How do you hold a surface where oily side chains lie right beside charged ones? A binder has to cover the first kind and leave the second with partners or water. That is the problem posed by our target, a response regulator from Calditrichota. The structures and binding effects here are model predictions, and experiments might show something different.

Target sequence: MRALIVEDNFTNRKILQRFLEDKFETDVAVDGLEAVAAFQEALNEGKPYNVIFLDIMMPNKDGMEVLRDIREYEEKRGIMGLDGVKIIMTSSLEGNHDILNAFKAGCEAYIVKPYNKQQIEARLAELGCDTVTV

Starting minibinder: SKLEVAQRIYLRQIEEILKILDTGEVALEEIKEVILAMLRRLKRFLKDPRKREELQKLIEMLEKATSREAVREVLEMFWAFVEKMFQ

In silico complex, binder last:
């Protein structure tokens, strides 16, 4: 399975990569512009990501803008509803407005930092992104 | 299946929205907008005309809801709908 980690904080990126490395091929984007480019390239190459971990607060293009851009791109390609990439939003804040806005925009799940491996694994299982033991 | 994954996702999200509704911290109209988006997205995905009509009924009830209790009732009906999507 392929995962894209969209996170501008170095420590948070490494934590997520470590939690996922046994079970996912991981790519990293450090801002929203890189994230959209990586998503589009993977989809156009026929090797789409199974899941994206998307931080809300990022420079240049924030996670909510990335989520909207991804969903718009998918819609234009006829990828609708549950056929789209699974997006887990992540945030340092427990902002109820941020959680609600993410659900409204079409993410599948939301995780509050700091990252917990058990929580990440539970969300992946809920999304049907069960890991394959290598 | 895609429907089983959809069920898990929607039940989880409804549960989170119920918690947020109970805090009283978010304006009712903001919560209603989120639920409407979820209902419309699910309706676009489902092909069964009867299930689509059931979702449209929930959308209409939600649009008319003016209290937290009425919105909670719609969320509970949405939960029940989602639990039965395989059946």
């Amino acid at each position: 399975m392929r995962a894209l980690i969209v996170e501008d904080n170095f420590t948070n990126r490494k934590i997520l990569q470590r939690f996922l490395e046994d079970k996912f091929e991981t790519d990293v984007a450090v801002d929203g512009l890189e994230a959209v480019a990586a998503f589009q390239e993977a989809l156009n190459e026929g090797k789409p990501y199974n899941v994206i971990f998307l931080d809300i607060m990022m420079p240049n293009k924030d996670g909510m803008e990335v989520l909207r851009d991804i969903r718009e791109y998918e819609e234009k390609r006829g990828i609708m509803g549950l056929d789209g990439v699974k997006i887990i939003m992540t945030s340092s804040l427990e902002g109820n407005h941020d959680i609600l806005n993410a659900f409204k925009a079409g993410c599948e799940a939301y995780i509050v930092k700091p990252y917990n491996k058990q929580q990440i694994e539970a969300r992946l299982a809920e999304l049907g992104c069960d890991t394959v033991t290598v | 299946s895609k429907l089983e994954v959809a069920q898990r996702i929607y039940l989880r999200q409804i549960e989170e929205i119920l918690k947020i509704l109970d805090t009283g911290e978010v304006a009712l109209e903001e919560i209603k907008e989120v639920i409407l988006a979820m209902l419309r997205r699910l309706k676009r995905f489902l092909k069964d005309p009867r299930k689509r009509e059931e979702l449209q009924k929930l959308i209409e009830m939600l649009e008319k809801a003016t209290s937290r209790e009425a919105v909670r009732e719609v969320l509970e009906m949405f939960w029940a709908f989602v639990e039965k999507m395989f059946q």

The binder presents two helices. The first runs from the target's L82 and L127, past F103, to N96; the second returns along the target's H97, L100 and K104. Mutations are always in the binder, and residues numbered above 87 are always the target's. Each step is compared with the reference, the best design so far, initially the starting one.

We begin with V5→N and I9→W, which are predicted to be strongly deleterious. In the reference, both positions touch the target's L127, and I9 also meets its K86 and E108. The mutant cannot be placed with confidence, so we can only suspect that a polar amide and a bulky ring suit this patch poorly.

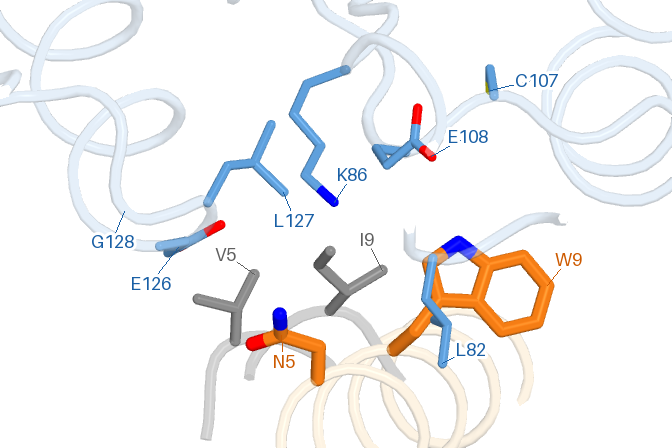
V5→N and I9→W near the target's K86, E108 and L127, with old side chains gray, new ones orange and target residues blue. Only one of the repeated predictions is pictured each time, with dashes for its possible hydrogen bonds; a bond that most other predictions lack is treated as absent in the text.

R12→M, I20→V and R41→A together are predicted to impair binding severely. Methionine removes a like-charge encounter with R123 and lies against A109 and E126. But the shorter valine no longer reaches I99, and alanine gives up a hydrogen bond to the K104 backbone. Those losses may outweigh any relief.

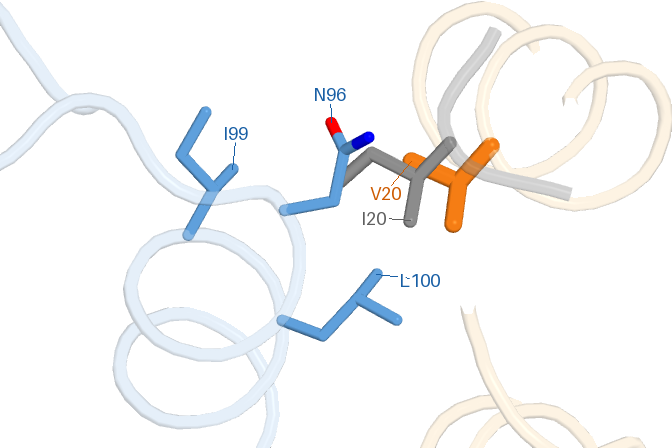
I20→V beside the target's N96, I99 and L100.

Next, V5→F with E33→F is predicted to be highly deleterious. F5 keeps L127 and adds G128, but the binder's nearby R8 loses its hold on E126. On the second helix, phenylalanine cannot replace the salt bridge that E33 made with K104.

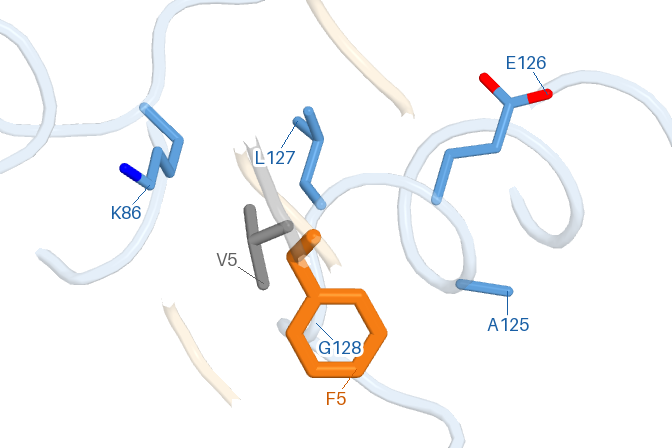
V5→F near the target's E126, L127 and G128.

The combination A6→V, Q13→K and E33→D is predicted to be neutral. V6 still rests on the target's L82. K13 retains F103 and the hydrogen bond to the C107 backbone, trading the one to E108 for packing. The shorter D33 touches K104 without a salt bridge. The reference stays.

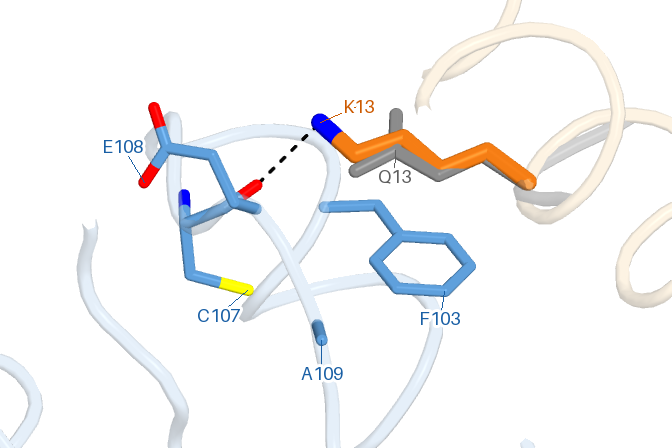
Q13→K beside the target's F103, C107 and E108.

With E33→Y, R41→N and F45→Y, the predicted effect is deleterious. Tyrosine 33 only grazes K104, and N41 has no lasting partner, so the salt bridge and backbone hydrogen bond to that lysine both go. Y45 shifts from the target's G81 to its M80, keeping L82.

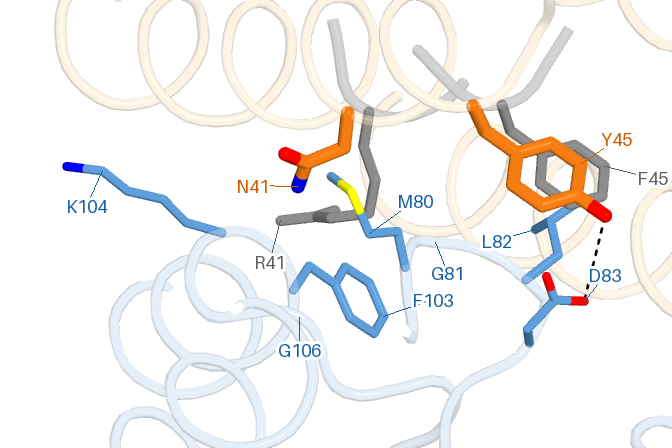
R41→N and F45→Y near the target's M80, L82 and K104.

I9→A plus Q13→V is predicted to impair binding. Alanine scarcely reaches the surface that isoleucine covered. Valine keeps contact with F103, but its side chain cannot hydrogen-bond to the C107 and E108 backbone as glutamine did.

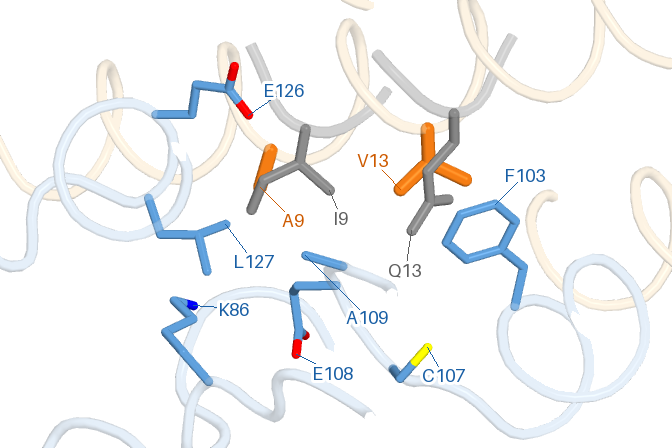
I9→A and Q13→V near the target's F103, E108 and L127.

Now take V5→R, I20→Q and A37→Q, predicted to be strongly deleterious. R5 leaves L127 for G128, and the binder's R8 again lets go of E126. Q20 keeps L100 but loses N96 and I99, while position 37 still touches K104. Polar groups probably serve these oily spots poorly.

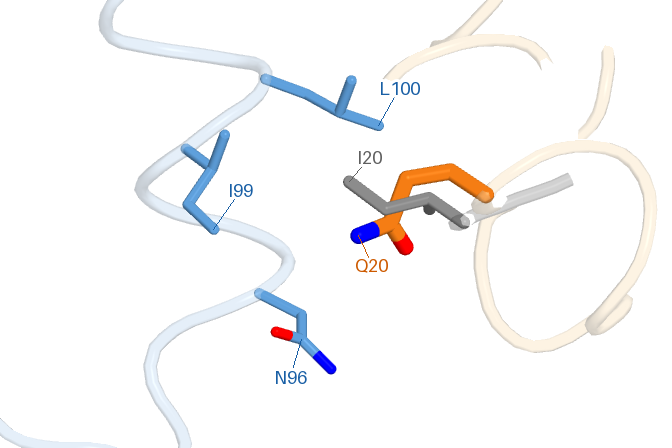
I20→Q beside the target's N96, I99 and L100.

A6→T, T23→R and E30→T are predicted to impair binding. T6 stays on the target's L82, and R23 gains a hydrogen bond to N96, which threonine only brushed. However, T30 loses glutamate's hydrogen bond and packing with H97, plausibly the costlier side of the exchange.

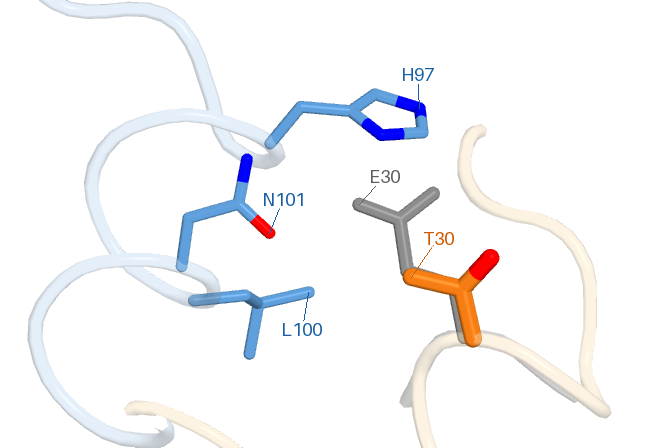
E30→T near the target's H97 and L100.

The pair I35→T and F45→W is predicted to be beneficial. Tryptophan keeps phenylalanine's contacts with the target's G81 and L82 and adds a hydrogen bond to its D83, something an indole NH can offer. Position 35 has no stable target contact either way, though the binder's I31 now meets L100. W45 is the likelier cause, but it is not tested alone. Both mutations enter the reference.

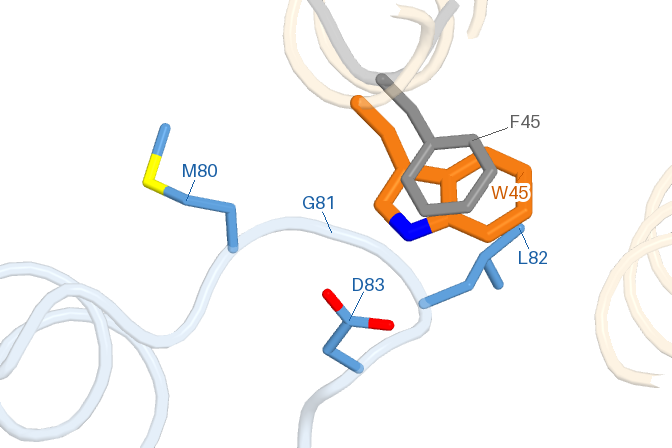
F45→W beside the target's G81, L82 and D83.

On this background, R12→Y, Q13→N and E30→A are predicted to impair binding sharply. R12, though close to R123, forms a salt bridge with E126 in this reference; tyrosine exchanges that for packing on F103, A109 and R123. The shorter N13 loses its backbone hydrogen bonds, and A30 abandons H97. New packing apparently cannot repay these polar losses.

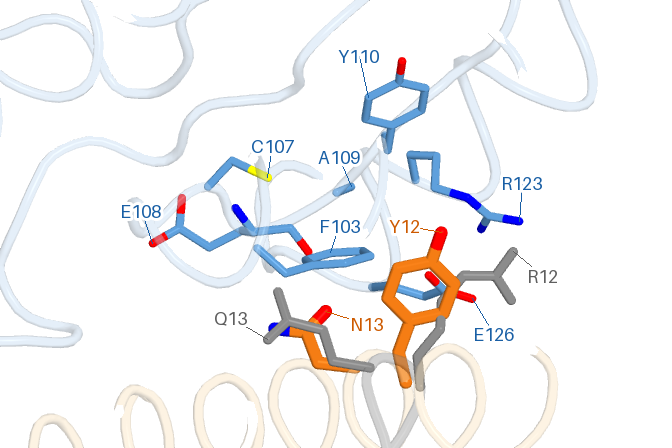
R12→Y and Q13→N near the target's F103, C107, R123 and E126.

For V5→D with I9→L, the prediction is strongly deleterious. Aspartate puts a charge against the nonpolar L127. Leucine, despite matching isoleucine in size, keeps E108 but loses the target's K86 and L127. The binder's R8 also loses its backbone hydrogen bonds to A125 and E126.

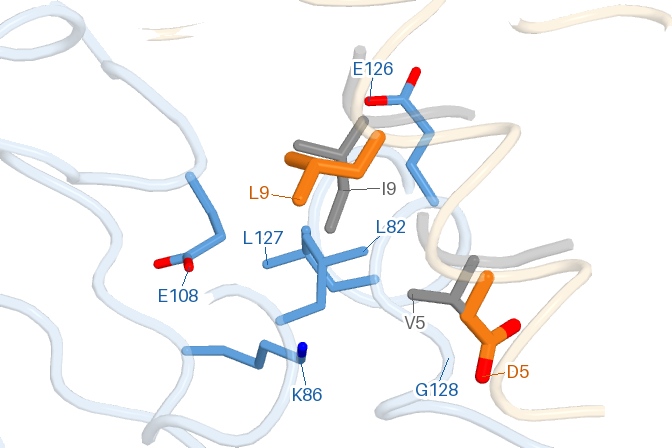
V5→D and I9→L near the target's K86, E108 and L127.

Q13→K, R44→N and F86→P are predicted to improve binding. K13 again lies on F103 and E108 and hydrogen-bonds to the C107 backbone; its charge may suit the acidic E108. N44 largely withdraws from the target's M80, and binder position 86 makes no consistent contact before or after. Since Q13→K also appeared in a neutral set, and the contacts show no clear gain, the cause is unresolved. All three join the reference.

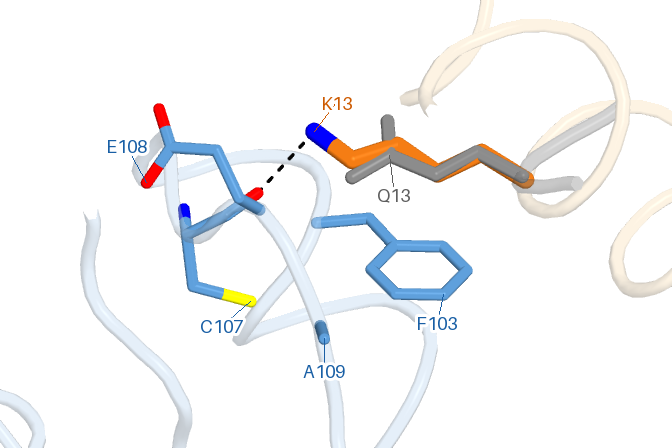
Q13→K with the target's F103, C107 and E108.

E30→T with V34→F is predicted to be highly deleterious. Threonine once more gives up the hydrogen bond to H97. Valine fitted among L100, F103 and K104, whereas the larger ring loses F103, and the binder's I20 slips off I99. Crowding could account for this.

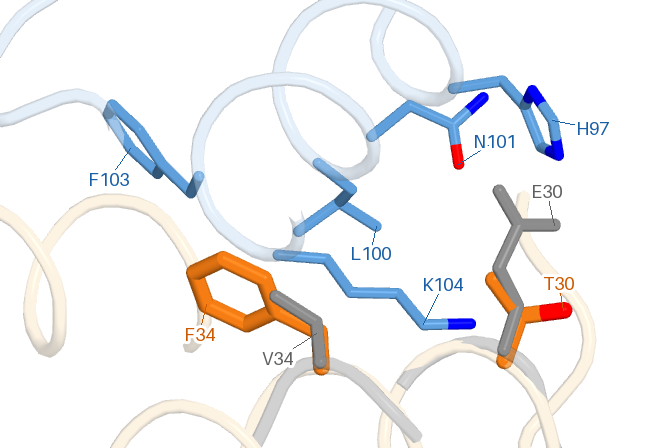
E30→T and V34→F near the target's H97, L100, F103 and K104.

Combining I20→L and R41→E is predicted to impair binding greatly. Leucine, like valine and glutamine before it, misses I99. R41 now lies against the target's G81 and G106, which glutamate hardly reaches.

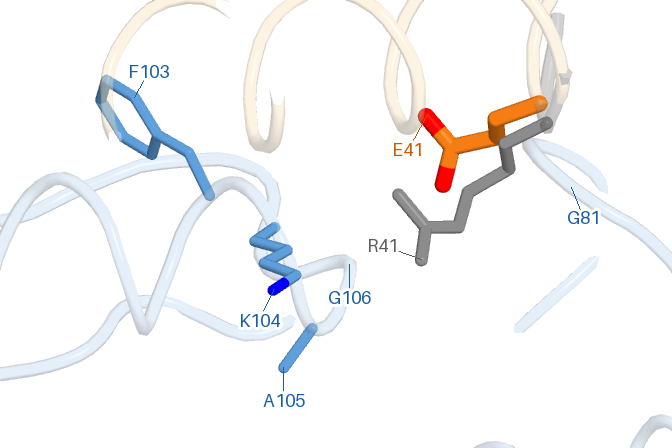
R41→E near the target's G81 and G106.

A deleterious effect is predicted for A6→S with E33→W. Serine still touches the target's L82, though it is more polar than alanine. Tryptophan lies against K104 but offers no countercharge, so the salt bridge disappears.

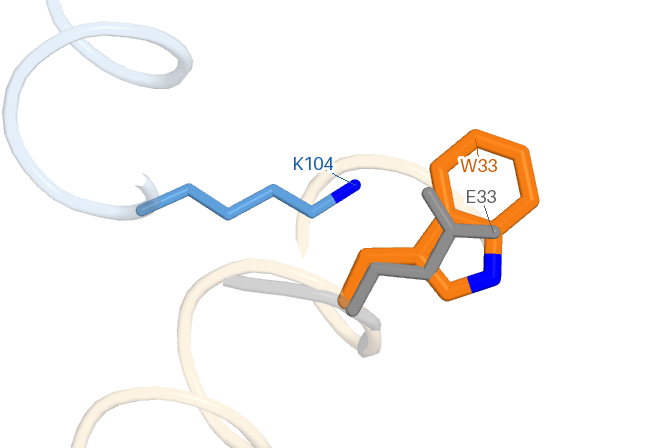
E33→W beside the target's K104.

R12→L and R41→E are predicted to impair binding. Leucine escapes R123 and stays against E126, but forfeits the salt bridge, while E41 again pulls away from the two target glycines. Removing a like-charge contact is not enough in this pairing.

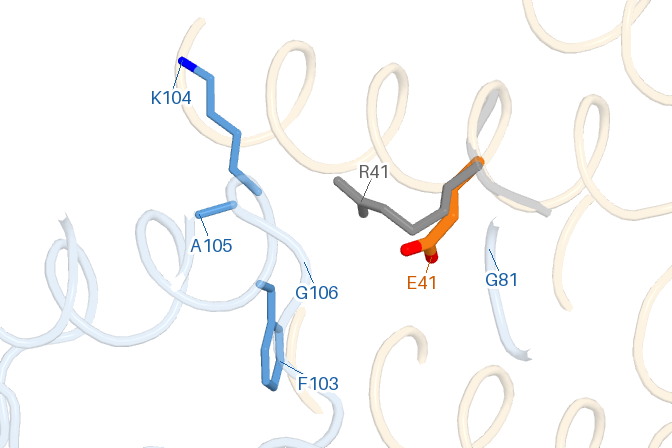
R41→E with the target's G81, K104 and G106.

R12→K with E33→Y is predicted to be deleterious. Lysine reproduces arginine's contacts, including the E126 salt bridge. Tyrosine loses the bridge to K104 and makes only a glancing contact, so suspicion falls mainly on position 33.

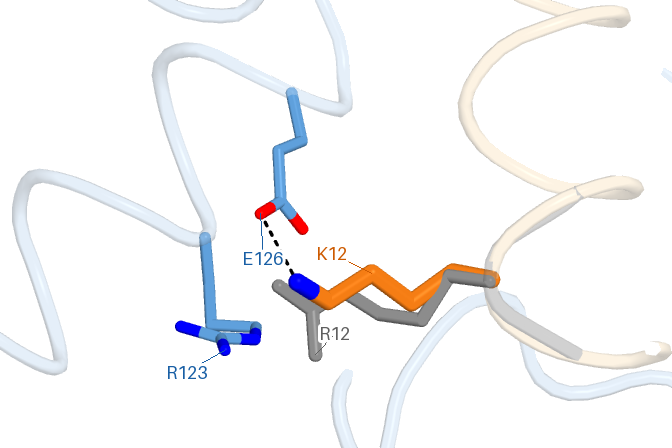
R12→K near the target's R123 and E126.

The best design overall carries Q13→K, I35→T, R44→N, F45→W and F86→P. Its interface is modelled with confidence, and it is predicted to bind better than the start.

Final sequence: SKLEVAQRIYLRKIEEILKILDTGEVALEEIKEVTLAMLRRLKNWLKDPRKREELQKLIEMLEKATSREAVREVLEMFWAFVEKMPQ

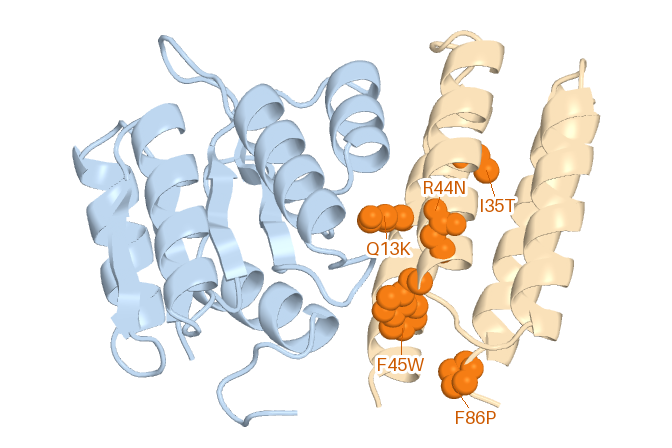
The final complex, with the target pale blue, the binder pale orange and side chains that differ from the start as orange spheres.

So what does this target want? Because mutations came in groups, each preference is an inference. The predictions favor a nonpolar core of binder residues with branched side chains: V5 and I9 against L127, I20 reaching I99 and L100, and V34 beside F103. At position 45 they favor tryptophan, which both covers the target's L82 and hydrogen-bonds to its D83.

Around that core, they favor polar binder side chains with enough reach: R8 and a positive residue at 12 for E126, lysine or glutamine at 13 for the C107 backbone, E30 for H97, E33 for K104, and R41 along the loop at G106. They disfavor charges or bulky rings at 5, aromatics at 33 and 34, short side chains at 30, and even leucine in place of isoleucine at 9 and 20.